# Nanobody variants against an HPF/RaiA family protein

Target, a ribosome-associated protein from Actinomycetes: MSGTEIGPTGTLEERLRLGVGFAAADRLRVLGALSALAPHLSGWEHDQVDLEVSLKDTGGTDQKVTLQAWLAGRAHLVATSHERDLDHALADVRKDLIRQIEGERSRREPRERRKTRKRTT

Starting nanobody: QVQLVESGGGLVQAGGSLRLSCAASGFTVSDKSAAWYRQAPGKEREWVAAIMGASGSTKYADSVKGRFTISRDNAKNTVYLQMNSLKPEDTAVYYCYVYDDDFYWGQGTQVTVSA

Modelled complex:
């Protein structure tokens, strides 16, 4: 990353897919914003990682960026951000995903089902 | 309210096939990340297969690659796991998992593979 990049495609570049809300033209911007994630994927081979980033309600009051990760041997990881500035939202989900990757509890299984006890009674 | 109901489990001889179904209600599965997990007695729940959100990209644990296939049927709002060439080590309770703004699990279906 010292300004020059030679050699094979990294895991982040190879395994990141853009989901709903992002166009192909956004790819370099998204990869740049998520670049600090790359060192945290070093524990997996390329084919053991799948990442998807999506953007809901672009420009609206309910805008949400979602970054999802499937890592071999780990729970499905999900990070979301409602920041209106897209670069800030991408940084938020990057930081949250890094925290989850490095956390012990998320290493084996996804979080439990949301409890929906509230208004249903 | 979101509900996931698994079905299709049962007893089968090694080498056989089963198709598990996960019928969803309260949302559509067509653009949601979904997965199958399994838990054998005395072991931690482990990931088996996943299908990513809107992209539809699929991924499998090494132990089931080439034998199991995850898919979605939008018309029936159902996620499937086709399991072929079953082995005794595939014996487990299989759980459907879907992400739709939160994490949802089914109650599980037993798969037993006899030698």
């Amino acid at each position: 990353m010292s300004g020059t990049e030679i050699g094979p495609t990294g895991t982040l570049e190879e395994r990141l897919r853009l989901g709903v809300g992002f166009a192909a033209a956004d790819r370099l911007r998204v990869l740049g914003a998520l670049s600090a994630l790359a060192p945290h994927l070093s524990g997996w081979e390329h084919d053991q990682v799948d990442l998807e980033v999506s953007l809901k309600d672009t420009g609206g009051t309910d805008q949400k960026v979602t970054l999802q990760a499937w890592l071999a041997g780990r729970a499905h990881l999900v990070a979301t951000s409602h920041e209106r500035d897209l670069d800030h939202a991408l940084a938020d989900v990057r930081k949250d995903l890094i925290r989850q990757i490095e956390g012990e509890r998320s290493r084996r299984e996804p979080r439990e089902r949301r409890k929906t006890r509230k208004r249903t009674t | 309210q979101v509900q996931l109901v698994e079905s299709g489990g049962g007893l089968v001889q090694a080498g056989g096939s089963l198709r598990l179904s996960c019928a969803a209600s309260g949302f559509t599965v067509s653009d949601k990340s979904a997965a199958w997990y399994r838990q054998a007695p005395g072991k931690e729940r482990e990931w088996v297969a996943a299908i990513m959100g809107a992209s539809g990209s699929t991924k499998y644990a090494d132990s089931v690659k080439g034998r199991f296939t995850i898919s979605r049927d939008n018309a029936k709002n159902t996620v499937y796991l086709q399991m072929n060439s079953l082995k005794p080590e595939d014996t487990a309770v299989y759980y459907c998992y879907v992400y739709d703004d939160d994490f949802y699990w089914g109650q599980g279906t037993q798969v037993t593979v006899s030698a």

The site is a strand surface carrying target residues D50, E52, K64, Q68, W70 and V78, bordered by loop residues such as H76. Numbering is sequential along each chain and follows no antibody scheme. All structures and binding outcomes here are computed, and none is measured. Each variant is made from the baseline, the best design so far, and compared with it.

## Around target W70 and H76

The first variant combines S33Y and K59R. Binder S33 hydrogen-bonds to target Q68, and binder K59 forms a salt bridge with D50. According to the structural model, the pair decreases binding. No reliable pose emerges. Arginine keeps the charge, so added bulk at either position is a plausible cause.

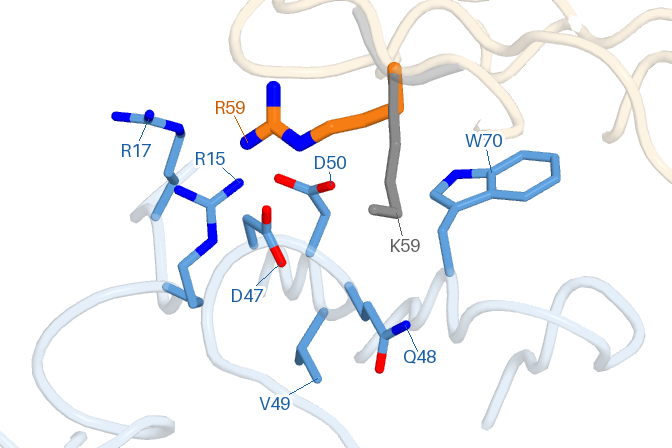
K59R near target D47 and D50, overlaid on the earlier pose, with the old side chain gray, the new one orange and target residues blue. Dashes in these pictures mark polar contacts in a single prediction; the text goes by what most predictions agree on, which may be fewer bonds.

Next come S33T and A50I, at the serine bonded to target Q68 and an alanine resting on W70. Against the baseline, they are predicted to make a far better binder. The pose shifts, T33 keeps the Q68 bond, and both new side chains reach target H76. Their extra carbons probably fill space beside the aromatic rings. Both changes carry forward.

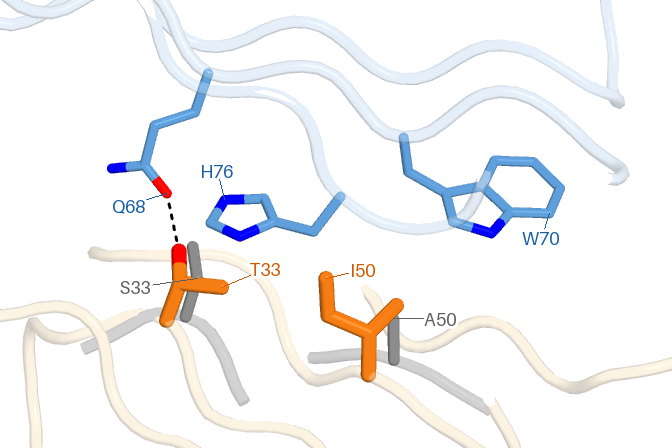
S33T and A50I with target Q68, W70 and H76.

Here A34S, K59M and F103K are examined. Binder A34 has no steady contact, K59 pairs with target D50 but lies near positive R15, and F103 rests on V78. Predicted binding is diminished. In a shifted pose, M59 lies against Q48, D50 and W70, K103 bonds to the H76 backbone, and S34 stays out of contact. These contacts do not explain the loss.

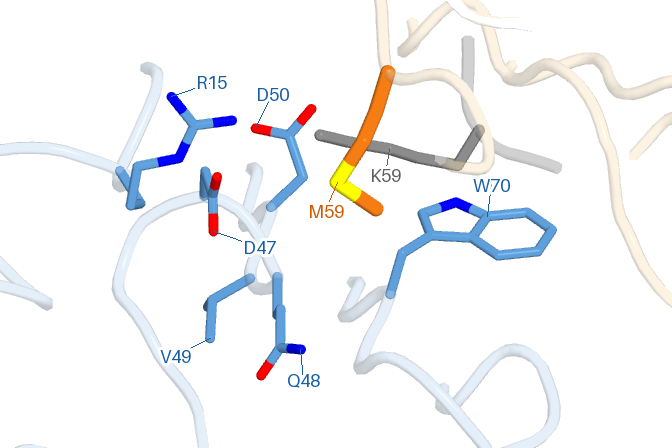
K59M among target R15, Q48, D50 and W70.

I50A and F103Y alter the binder's contacts with target W70 and H76, and with V78, respectively. In the model, they decrease binding sharply. Y103 keeps V78 and adds R111, but A50 reaches only W70, and binder S57 loses its bond to D50. Alanine may be too small here, though the tyrosine could share the blame.

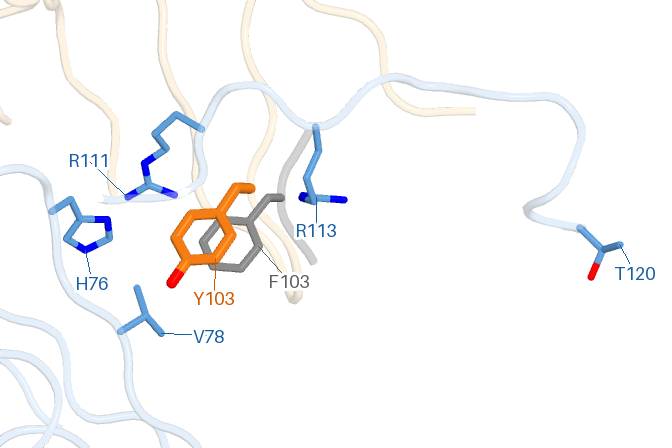
F103Y beside target V78 and R111.

T33S trims the threonine touching target Q68 and H76, while K59M replaces the lysine between R15 and D50. The variant is predicted to be a better binder. S33 keeps the Q68 bond, and M59 settles against Q48, V49, W70 and L71. As the pose shifts, binder A35 and Y37 also meet W70. Methionine may suit this partly nonpolar patch and avoid repulsion from R15, although its earlier showing suggests that context matters. This becomes the baseline.

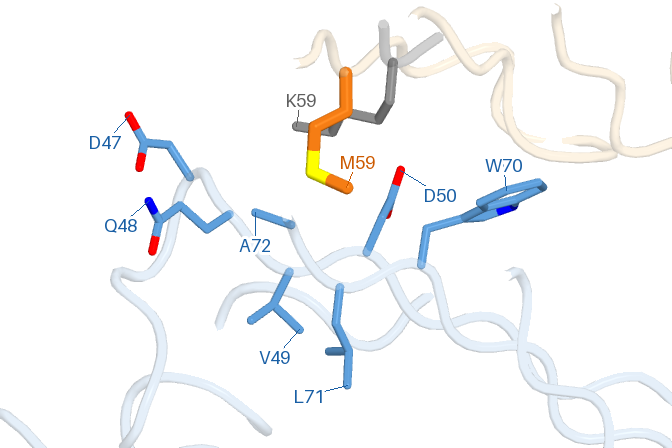
K59M against target Q48, V49, W70 and L71.

## CDR2 and the D50 strand

Here I50W and S55I are examined, at residues touching target W70 and R17, respectively. Modelled binding is greatly diminished. I55 stays on R17 and W50 reaches D50, W70 and L71, but binder M59 leaves W70 and two backbone hydrogen bonds disappear. The large indole probably crowds its neighbours.

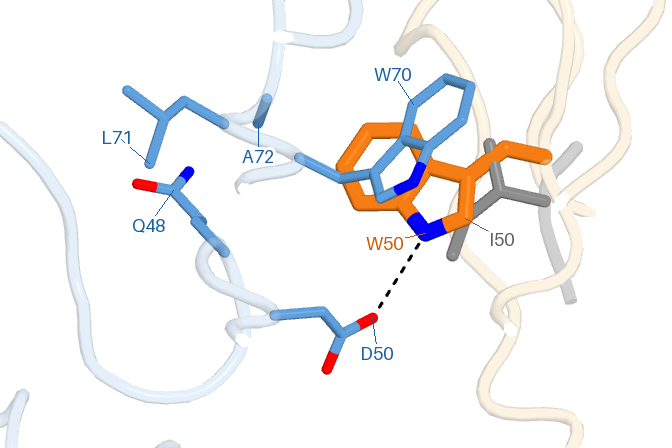
I50W near target D50, W70 and L71.

The next changes are I50V, G53W and S57I. Binder I50 sits on target W70, G53 grazes E52, and S57 hydrogen-bonds to D50. According to the model, binding decreases steeply, and no dependable pose remains. Isoleucine cannot replace the serine's bond, and tryptophan may not fit in the glycine's place.

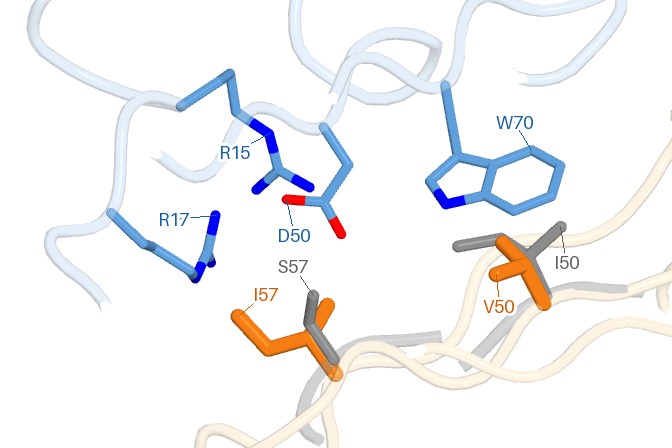
S57I and I50V near target D50 and W70, overlaid on the earlier pose.

M52K, M59Y and D101Q replace two methionines flanking target W70 and an aspartate paired with K56 and K64. The predicted result is a far poorer binder, with no trustworthy pose. Burying a lysine, fitting a rigid ring or giving up the salt bridges could each be costly.

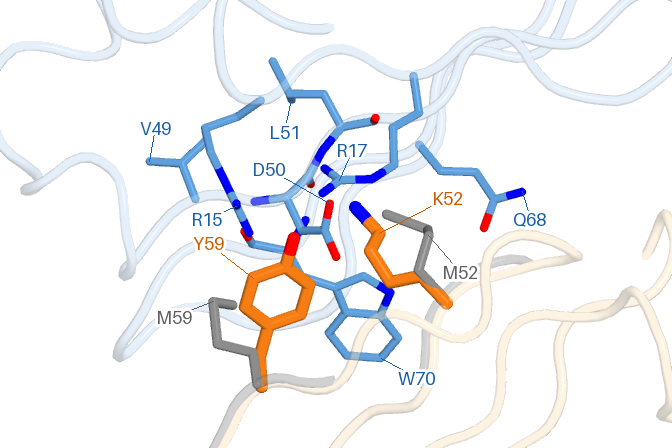
M52K and M59Y near target D50, L51 and W70, overlaid on the earlier pose.

## CDR3 along H76 and V78

Here T58I, D102E and F103K are examined. Of the old residues, only F103 has a steady contact, with target V78. Predicted binding is enhanced. K103 bonds to the H76 backbone and binder M59 gains D50, while I58 and E102 make no lasting contact. The new bond may help, but it also appeared in a losing variant, so credit stays shared. All three changes enter the baseline.

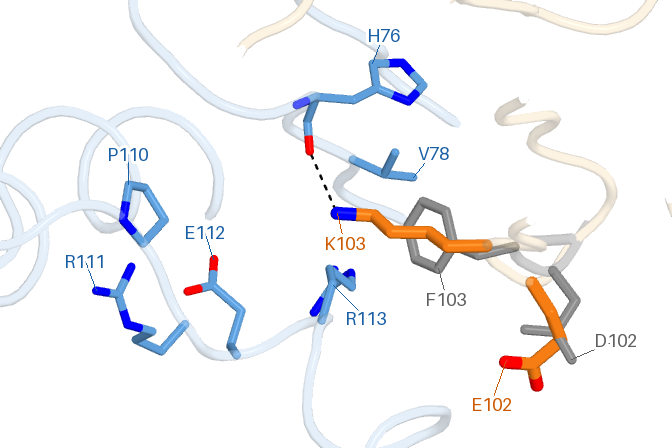
F103K and D102E near target H76, V78 and R111.

S57Q, Y99H and D101N alter the serine bonded to target D50, the tyrosine lying across Q68, H76 and V78, and the aspartate paired with K56 and K64. In the model, they greatly decrease binding and leave the pose uncertain. Asparagine has aspartate's shape without its charge, and histidine covers less surface than tyrosine; both may matter.

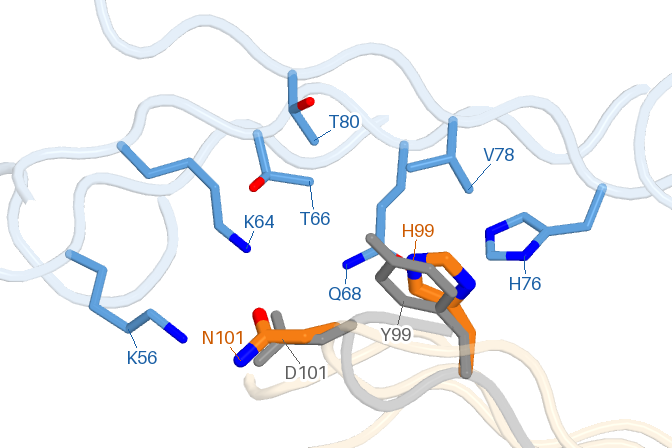
Y99H and D101N near target K56, K64, Q68 and V78, overlaid on the earlier pose.

S33P, Y97F and Y99R follow. Binder S33 bonds to target Q68, Y97 touches W70 and bonds to H76, and Y99 covers V78. They are predicted to make a far poorer binder, whose placement is unresolved. Losing the hydroxyls at 33 and 97 removes two hydrogen-bonding groups, a likely contributor.

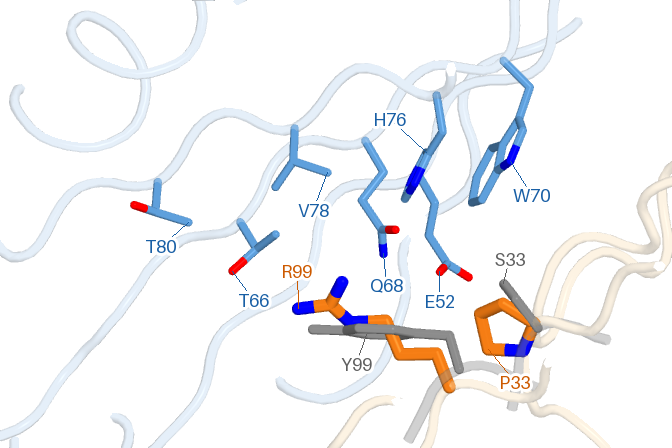
Y99R and S33P with target Q68, H76 and V78.

## The strand around E52

Here M52L and D101S are examined. Binder M52 spans target D50, L51, E52, Q68 and W70, while D101 pairs with the two lysines. Computed binding is much diminished, without a credible pose. Branched leucine may fit less well than flexible methionine, and the charge at 101 is again missing.

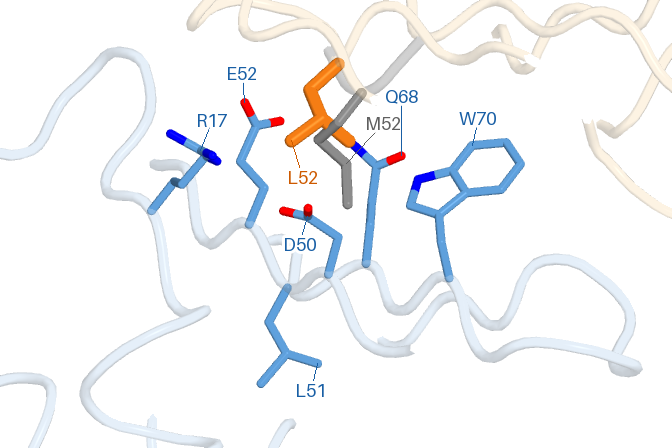
M52L among target D50, L51, E52, Q68 and W70.

S55G, Y97F and Y99V replace a serine bonded to target E52 and both tyrosines on H76. According to the model, binding decreases heavily and no convincing pose is found. Every change strips a hydroxyl, and valine also removes a ring, so polar bonds and packing probably both suffer.

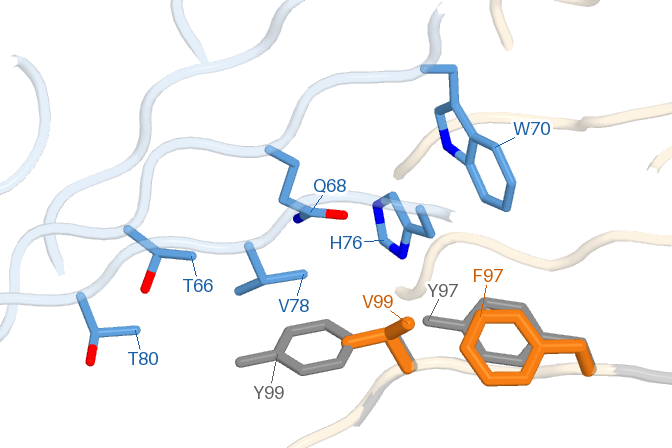
Y99V and Y97F near target W70, H76 and V78, overlaid on the earlier pose.

G53R and A54N enlarge a glycine that brushes target E52 and an alanine with a backbone bond to it. The variant is predicted to be a far poorer binder. R53 forms a salt bridge with E52 and N54 bonds to it, yet binder S33 loses Q68 and M52 loses L51 and E52. The new bonds seem to come at the expense of a close fit.

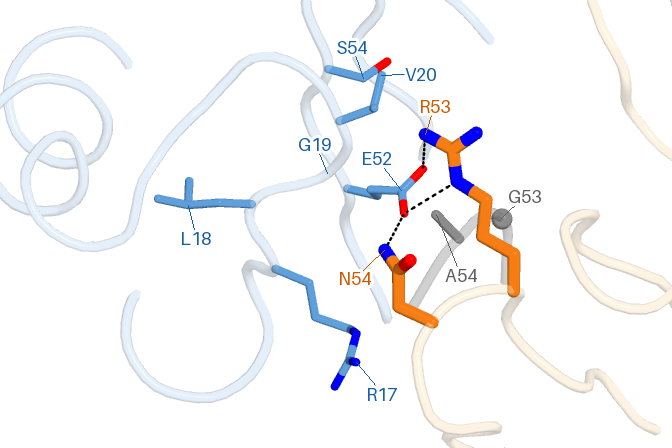
A54N and G53R near target R17, V20 and E52.

Here A54Q and S55L are examined, both at residues hydrogen-bonded to target E52. Predicted binding is strongly diminished. Q54 only skims V20 and E52, L55 grazes L18, and binder S57 loses its D50 bond. Larger side chains probably hold this turn away from the strand.

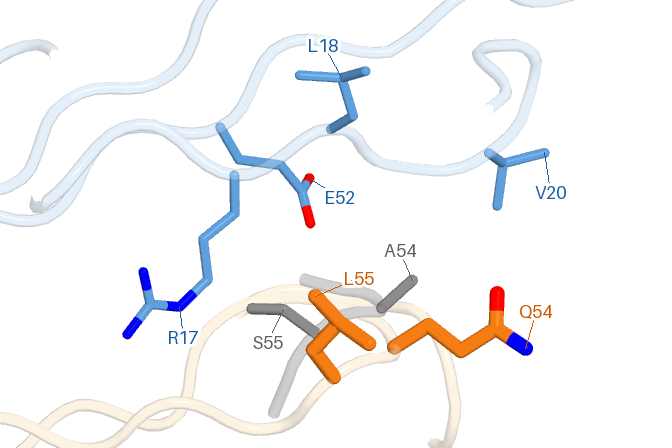
S55L and A54Q beside target L18, V20 and E52.

## The flanks of W70

S33T, M59K and K103E alter the binder's Q68 bond, its packing on Q48, V49, D50 and W70, and its bond to the H76 backbone. In the model, they decrease binding greatly. T33 adds H76, but K59 sits near R15 without a D50 salt bridge, E103 hardly reaches V78, and binder A35 and Y37 leave W70. Repulsion and the lost backbone bond are plausible causes.

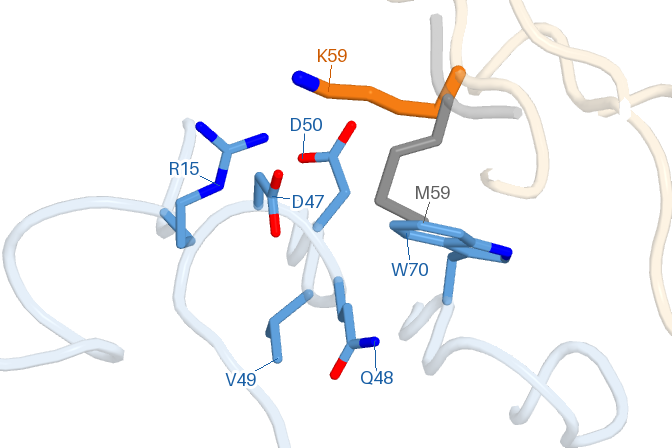
M59K near target R15, D50 and W70.

A35R and M59V replace two residues touching target W70. They are predicted to leave a far poorer binder, with no settled pose. Arginine probably overfills the alanine's space, and valine may lack methionine's reach.

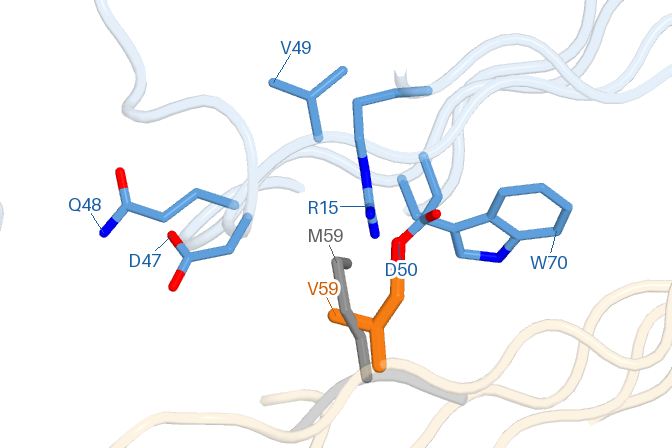
M59V near target Q48, V49, D50 and W70.

## What the target favors

The best design carries A50I, T58I, K59M, D102E and F103K. It has a confidently modelled interface and is predicted to bind far better than the start.

Its sequence: QVQLVESGGGLVQAGGSLRLSCAASGFTVSDKSAAWYRQAPGKEREWVAIIMGASGSIMYADSVKGRFTISRDNAKNTVYLQMNSLKPEDTAVYYCYVYDDEKYWGQGTQVTVSA

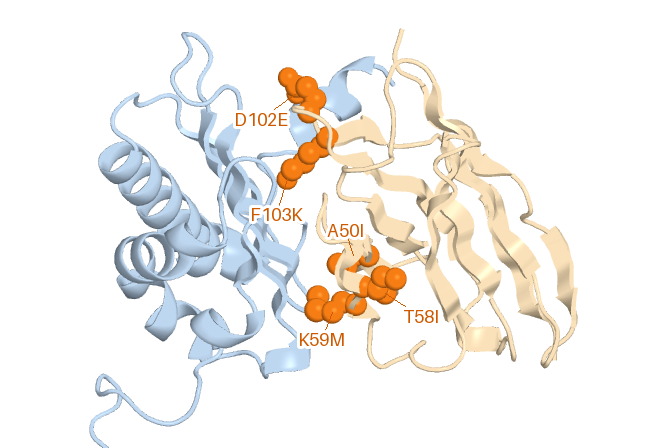
The final complex, with the target pale blue, the binder pale orange and side chains that differ from the start as orange spheres.

The predictions favor a close nonpolar fit around target W70, supplied by binder A35, Y37, W47, I50, M52 and M59. Isoleucine appears well sized at 50, and methionine suits 59 in the company of S33. Binder Y97 and Y99 cover target H76 and V78, with K103 bonding to the H76 backbone.

Around this core, the models favor small hydrogen-bonding residues: serine or threonine at 33 for target Q68, S55 for E52 and S57 for D50. They also favor negative charge at 101, facing target K56 and K64. They disfavor bulk at binder positions 33, 35 and 53–55, tryptophan at 50, and replacing either tyrosine at 97 and 99. Because changes always come in groups, these single-position preferences remain inferences.